Scientist: The site on YhcF, a GntR-family transcriptional regulator from Actinomycetota, mixes acidic side chains with nonpolar patches and exposed backbone. How can a nanobody cover the greasy parts without stranding polar groups away from water?

The target sequence is MRWTVDHSSRETLPLQIVACVRRGVASGELAVGERLPPAAELAEALSVDRNTVLAAYRRLRDDGVLEFRRGRGARVASSVTEPSPVTEAATTLVAVARRHGLGRQDLIRLIERLT

The starting nanobody is QVQLQESGGGLVMTGGSLRLSCAVSGRTSSIASVAWFRQAPGKEREFVSGMLWRYGLTYSADSVKDRFTISRDKTKNTVYLQMNSLKPEDTAVYYCAALRRKRSGSDQSASSYDYWGQGTQVTVSS

This is the structural model for those sequences.
Amino acid sequence: MRWTVDHSSRETLPLQIVACVRRGVASGELAVGERLPPAAELAEALSVDRNTVLAAYRRLRDDGVLEFRRGRGARVASSVTEPSPVTEAATTLVAVARRHGLGRQDLIRLIERLT
Amino acid sequence: QVQLQESGGGLVMTGGSLRLSCAVSGRTSSIASVAWFRQAPGKEREFVSGMLWRYGLTYSADSVKDRFTISRDKTKNTVYLQMNSLKPEDTAVYYCAALRRKRSGSDQSASSYDYWGQGTQVTVSS
Repeated sequence: MRWTVDHSSRETLPLQIVACVRRGVASGELAVGERLPPAAELAEALSVDRNTVLAAYRRLRDDGVLEFRRGRGARVASSVTEPSPVTEAATTLVAVARRHGLGRQDLIRLIERLT
Repeated sequence: QVQLQESGGGLVMTGGSLRLSCAVSGRTSSIASVAWFRQAPGKEREFVSGMLWRYGLTYSADSVKDRFTISRDKTKNTVYLQMNSLKPEDTAVYYCAALRRKRSGSDQSASSYDYWGQGTQVTVSS
């Protein structure tokens, strides 16, 4: 899983980390129950403050994406549905469609035509 | 305890591509991160790209994040650096380094790394 943090971006570093985790969960690169790195370890890797990572992890917990286990760190919440092969294919389709300027209605029409 | 051997360096024209390899051997269970650093003549070693070993998470310096990709072949314990759109400013000796678990400091700081390869020269000509 590729991690992208841009210190010159208008988006705050915690929000950029939140977005990375959400993309990983949506794409299936982060499975239900999968452990994330300890906040200190990720902070050192990304060269950001530990509190920046902690803020992102807490926001993801509050949003129901992560759950914390005492002494075991953060993991993808069990309430998150694991991606099916169908969901993985759909995520790829959406990414390709965005690169080619196709919107929601274009994708709905396409799926209606193919089914 | 951990041995690192770089390969794949050489001479390439501006705009070209190279793929560096780092063979990682020895006691690999203790590795927290593997990273590429580079050192141009007269400059300090600088971080290029790294990977959290256990988690497979990758991160790169802003200056190369759109052109360089770090990856790993788990079956061979080999880490790669794919370098695209090379520029003369990328000319340097490229080093592979490994960081042990249970340390302090930044994974992007050369002083944090315990094990180093011998380096491989990359030269980008105009």

Colleague: The structures and binding effects here are all model predictions, so experiments might show something different. Numbering runs sequentially along each chain, without an antibody scheme. Each trial mutates the binder and is compared with the parent sequence, meaning the best design so far.

Scientist: Can you tell me whether Y55R with Y59F damages the interface?

Colleague: Yes, predicted binding suffers badly. In the binder's CDR2, Y55 lies against target L36, P37 and P38, and Y59 against target A45. The variant has no reliable pose. Arginine may suit the prolines less than a flat ring does, but the loss of Y59's hydroxyl could also matter.

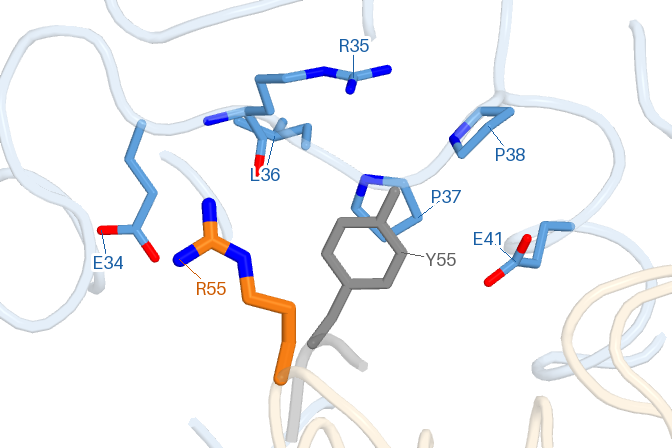
Y55R is overlaid on the parent pose near target L36, P37 and P38, with the old side chain gray, the new one orange and target residues blue. Only one of the repeated predictions is pictured each time, with dashes for its possible hydrogen bonds; the text goes by what most predictions agree on, which may be fewer bonds.

Scientist: Would T58I with D107L be worth keeping?

Colleague: No, predicted binding declines. Binder T58 pairs its backbone with target M1 and W3, while D107 in CDR3 does so with target E44. Such bonds need no particular side chain, and with the variant's placement uncertain, the contacts leave the decline unexplained.

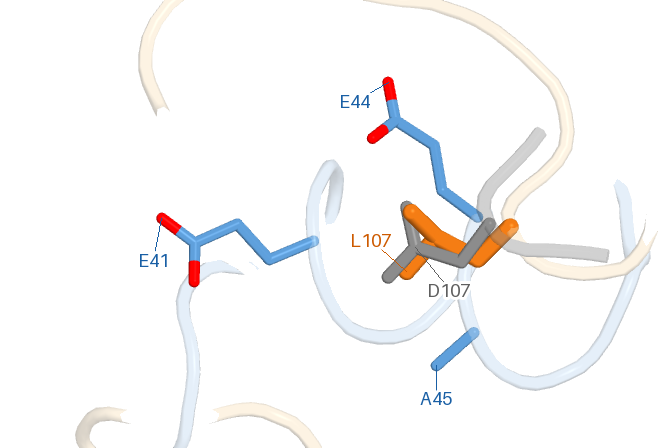
D107L is shown with target E41, E44 and A45.

Scientist: How does D107L with S112R alter recognition?

Colleague: Predicted recognition improves, and both mutations enter the parent sequence. Binder L107 keeps the backbone bond to target E44 and the packing against E44 and A45, while removing a negative charge beside that glutamate. Binder R112 grazes E44, where serine made no steady contact, and binder L52 now reaches target E41. Less repulsion is a plausible reason, though neither mutation is tested alone.

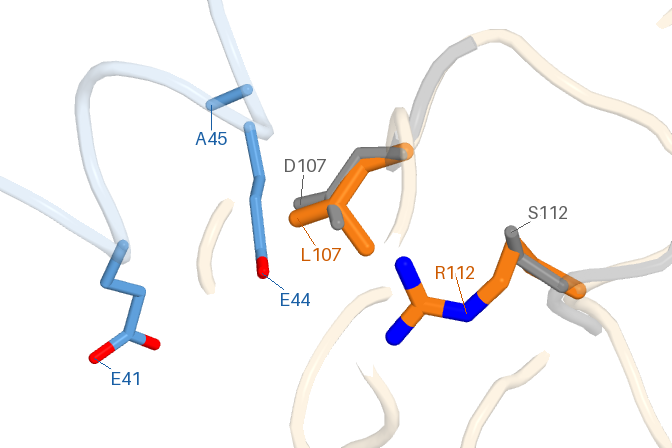
D107L and S112R are shown with target E41, E44 and A45.

Scientist: In the model, does L57D tighten or loosen the complex?

Colleague: It loosens the modelled complex greatly. Binder L57, in CDR2, nestles among target W3, P37 and L42, and with aspartate no dependable pose emerges. Stripping water from a carboxylate in that nonpolar patch is probably costly.

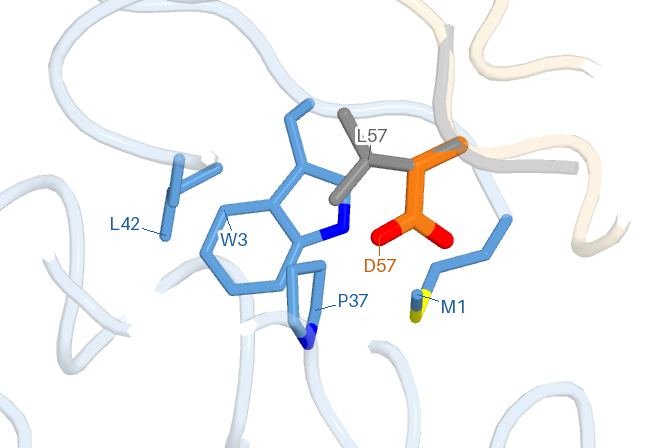
L57D is overlaid on the parent pose near target W3, P37 and L42.

Scientist: If I drop L52V with R112E from the panel, do I miss a better binder?

Colleague: No, drop it; predicted binding falls steeply. Binder L52 covers target P37, E41 and A45, and binder R112 brushes target E44. The variant cannot be placed with confidence. Valine may be too short, and glutamate may be repelled by the target's acidic helix.

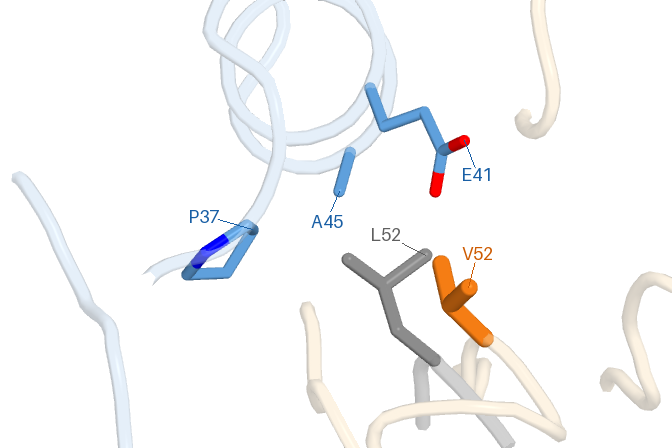
L52V is shown with target P37, E41 and A45.

Scientist: Is S104T with L107S favourable or unfavourable for binding?

Colleague: Neither; it looks neutral in the model, so the parent sequence stays. Binder position 104 only skims target E44 with either residue. Binder S107 loses leucine's packing but keeps the backbone bond to E44, and binder K65 stops resting on target T4. This suggests that leucine's bulk is dispensable at 107.

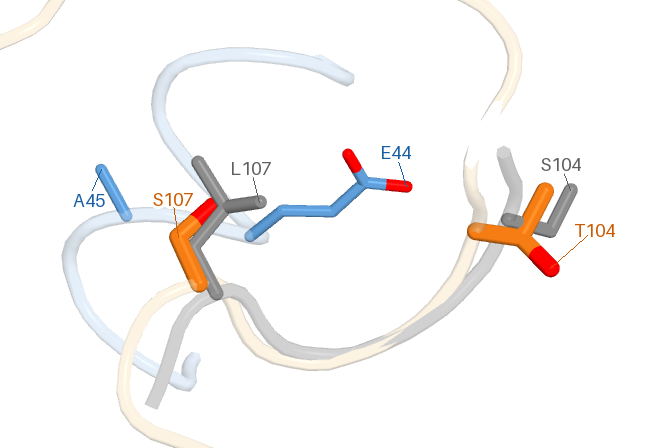
L107S and S104T are shown with target E44 and A45.

Scientist: Does A32F with L99A damage the interface?

Colleague: No, it is predicted to benefit binding, and both mutations join the parent sequence. In CDR1, A32 has no steady contact, whereas F32 lies against target E41. Position 99 in CDR3 makes no lasting contact either way. Binder R101 gains a salt bridge to E41, and binder S60 a backbone hydrogen bond to target T4. Meanwhile, binder L52 leaves E41 and binder K65 loses its salt bridge to target D6. Better engagement of E41 may explain the gain, but the trial cannot separate the two mutations.

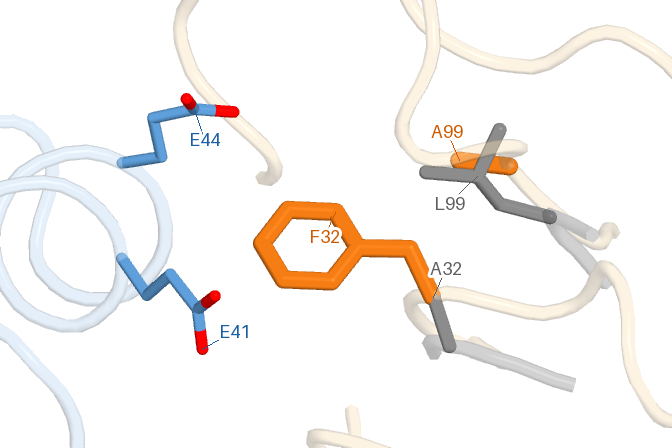
A32F and L99A are shown with target E41 and E44.

Scientist: If Y59N were adopted, would it be worth keeping?

Colleague: No, predicted binding declines sharply. Binder Y59 covers target A45, and the asparagine variant finds no trustworthy pose. A small polar amide probably cannot shelter alanine's methyl group as a broad ring does.

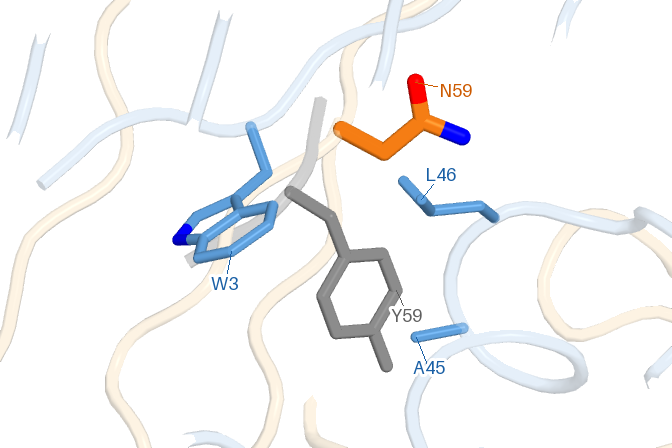
Y59N is shown with target W3, A45 and L46.

Scientist: How does Q108N change the way the binder recognises the target?

Colleague: Predicted recognition becomes much worse. In CDR3, Q108 hydrogen-bonds to the backbone of target A45 and touches target S47. Asparagine has the same amide on a side chain one carbon shorter, so it may fail to reach, although its pose is too uncertain to show that.

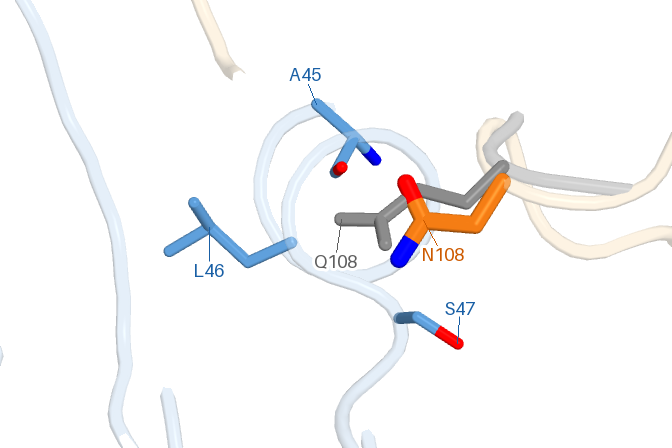
Q108N is overlaid on the parent pose near target A45, L46 and S47.

Scientist: Does G105A tighten or loosen the modelled complex?

Colleague: It loosens it greatly in the model. Either residue at this CDR3 position just grazes target E44, though binder S60 loses its backbone bond to target T4. The local contacts do not explain so large an effect. Perhaps the loop needs a bend that glycine adopts more easily.

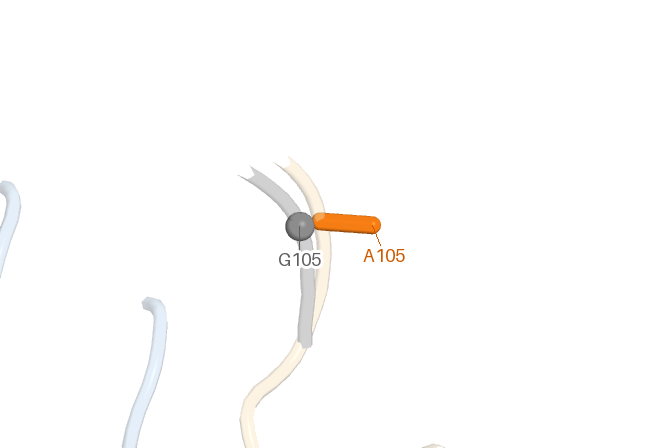
G105A is shown with no target residue close enough to draw.

Scientist: Would leaving out F32H with L57E mean missing a better binder?

Colleague: No, it is expected to bind far worse. In the parent sequence, F32 meets target E41 and L57 meets target W3, P37 and L42, but the variant has no convincing pose. Glutamate at 57 may pay the same penalty as aspartate, while histidine's share is unknown.

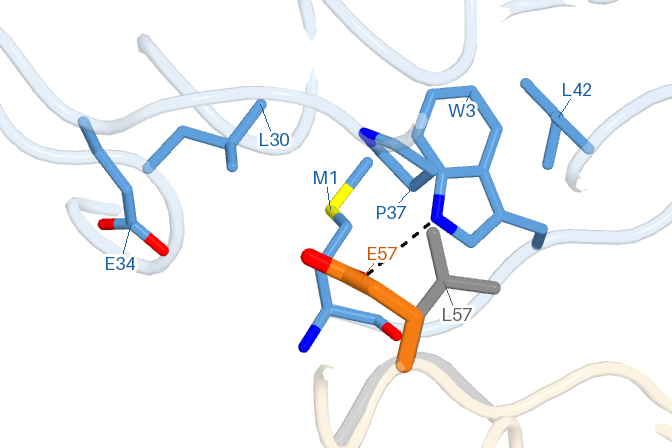
L57E is shown with target W3, E34, P37 and L42.

Scientist: State whether Y59V with S106Q is favourable or unfavourable.

Colleague: It is predicted to be strongly unfavourable. Binder Y59 rests on target A45, and S106 in CDR3 hydrogen-bonds to target S47. Valine removes a ring and glutamine lengthens a short polar side chain. Either could spoil the fit, and there is no reliable pose to tell them apart.

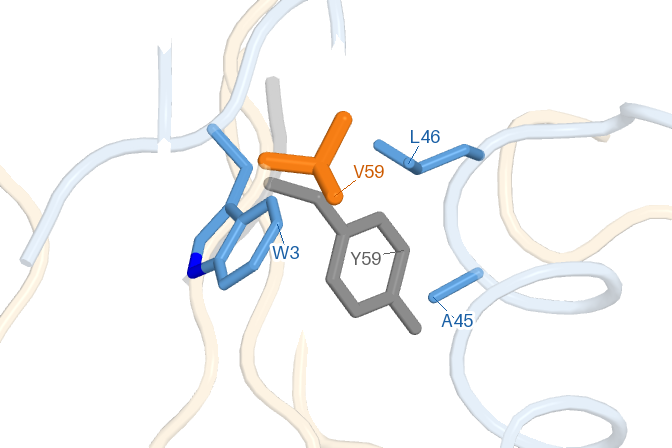
Y59V is shown with target W3, A45 and L46.

Scientist: Can you tell me whether L57H damages the interface?

Colleague: No, predicted binding benefits, and H57 enters the parent sequence. Like leucine, it lies against target W3 and P37. It trades target L42 for M1 and adds hydrogen bonds to target W3 and E34. Binder Y55 loses contact with target L36, and binder T58 loses a hydrogen bond to the backbone of target M1. A compact ring that both packs and hydrogen-bonds seems to outweigh those losses.

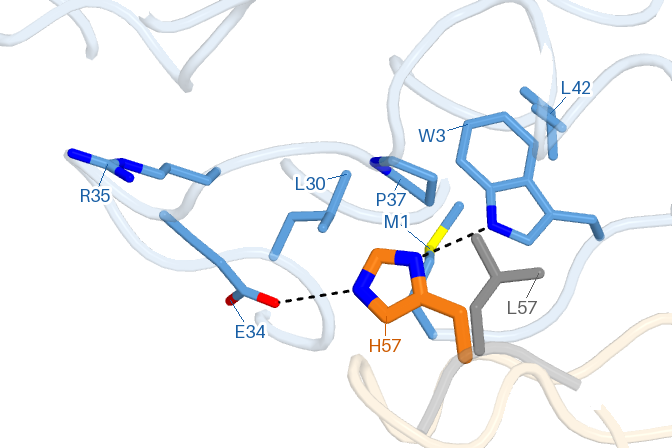
L57H is shown with target M1, W3, E34, P37 and L42.

Scientist: Would R54K with Y55H be worth adopting?

Colleague: Not especially; predicted binding barely changes, and the parent sequence stays. Binder position 54, in CDR2, has no steady contact with either residue. Binder H55 gives up tyrosine's packing against target P37 and P38, and binder H57 loses its bond to target E34. The contacts do not explain why this costs so little.

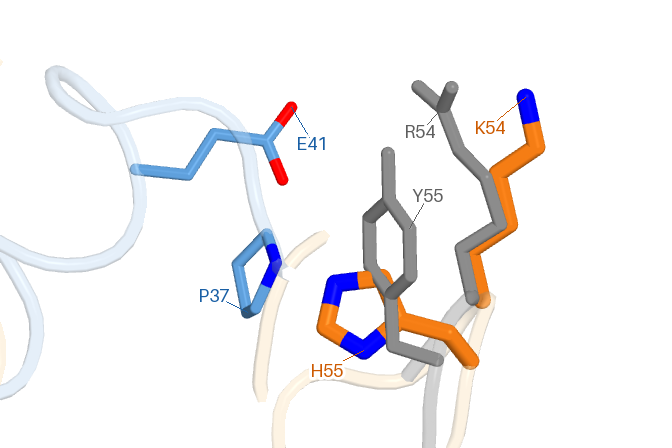
Y55H and R54K are shown near target P37 and E41, with the parent overlaid on the new pose.

Scientist: How does Y59V alone alter recognition?

Colleague: Predicted recognition worsens. Binder V59 still touches target A45 and adds L46, but binder H57 loses its bond to target E34, and binder S60 its backbone bonds to target W3 and T4. Tyrosine may help hold its neighbours against the target strand, which an extra local contact does not make up for.

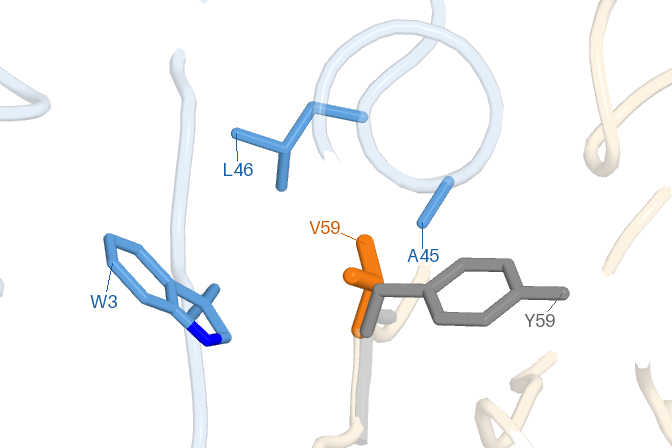
Y59V is shown near target W3, A45 and L46, with the parent overlaid on the new pose.

Scientist: In the model, does H57V tighten or loosen the complex?

Colleague: The modelled complex is much looser. Valine keeps contact with target W3 and P37 but loses M1 and histidine's hydrogen bonds. Binder S60 loses its backbone bonds, and binder D62 its packing against target D6. Binder Y55 regains target L36, but binder R54 approaches the similarly charged target R35. Valine seems to offer neither leucine's reach nor histidine's polar groups.

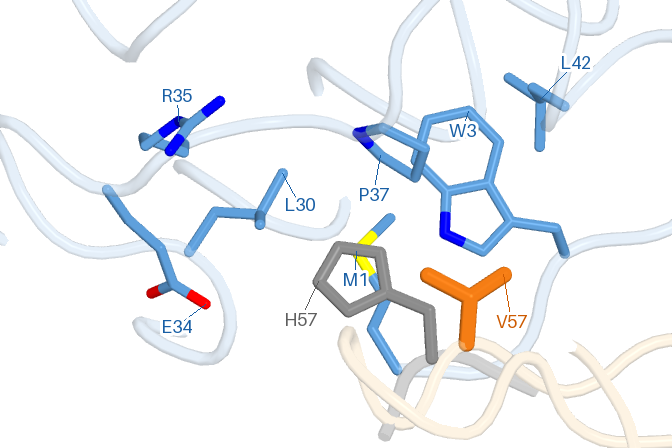
H57V is shown with target M1, W3, E34 and P37.

Scientist: If I set aside H57Y with L107K, do I miss a better binder?

Colleague: No, predicted binding drops heavily. Binder H57 fits among target M1, W3, E34 and P37, and binder L107 against target E44 and A45, while the variant's placement is unresolved. Tyrosine may be too large at 57, but lysine could contribute despite the opposite charge nearby.

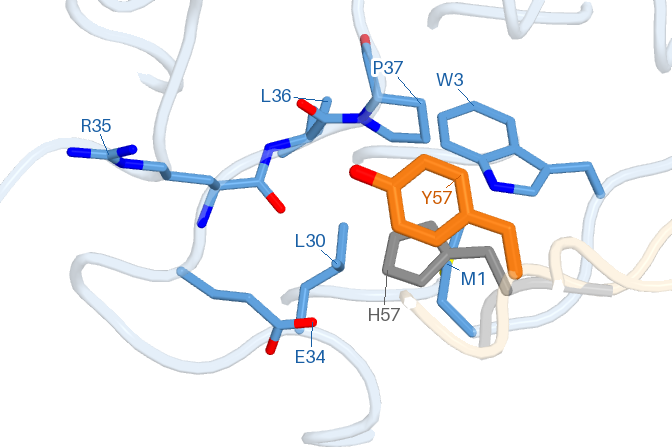
H57Y is overlaid on the parent pose near target M1, W3, E34 and P37.

Scientist: Is Y59L with G105S favourable or unfavourable?

Colleague: Very unfavourable, by prediction. Binder Y59 covers target A45 and binder G105 skims target E44, but the variant gives no credible pose. Other single mutations at each position also weaken predicted binding, so losing the tyrosine, the glycine or both could be responsible.

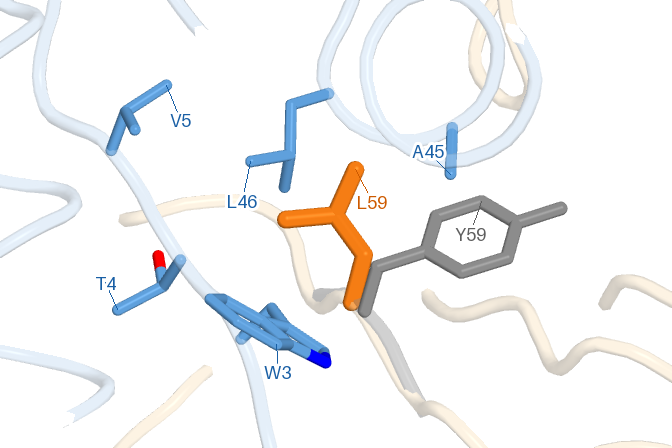
Y59L is overlaid on the parent pose near target W3, A45 and L46.

Scientist: Which design is best overall?

Colleague: The one carrying A32F, L57H, L99A, D107L and S112R. It is predicted to bind far better than the start, with a confidently modelled interface.

Its sequence is QVQLQESGGGLVMTGGSLRLSCAVSGRTSSIFSVAWFRQAPGKEREFVSGMLWRYGHTYSADSVKDRFTISRDKTKNTVYLQMNSLKPEDTAVYYCAAARRKRSGSLQSASRYDYWGQGTQVTVSS

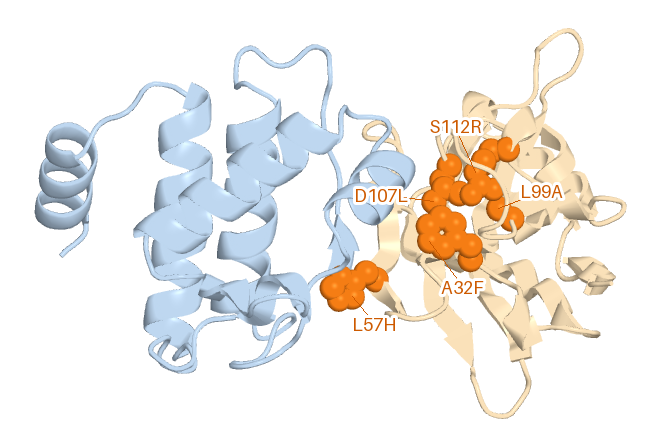
The whole final complex is shown with the target pale blue, the binder pale orange and side chains that differ from the start as orange spheres.

Scientist: So what does this target want from a binder?

Colleague: The predictions favour backbone pairing with the target's first strand, through binder T58 and S60. Beside it, they prefer histidine at binder position 57, where it packs and hydrogen-bonds to target W3 and E34. Leucine serves less well, and aspartate and valine poorly. They also favour tyrosine at binder 59, over target A45. Binder L52 and Y55 cover target P37, although Y55's packing appears dispensable in a paired trial.

Along the target's acidic helix, the favoured binder places F32 against E41, offers salt bridges from R101 and R112 to E41 and E44 respectively, and has an uncharged residue at 107. Those features arise from paired mutations, so their separate worth is uncertain. In CDR3, the predictions favour keeping glycine at 105 and glutamine's reach at 108. They argue against putting acidic side chains by the target's nonpolar patch or its glutamates, and against shortening the side chains that meet target A45.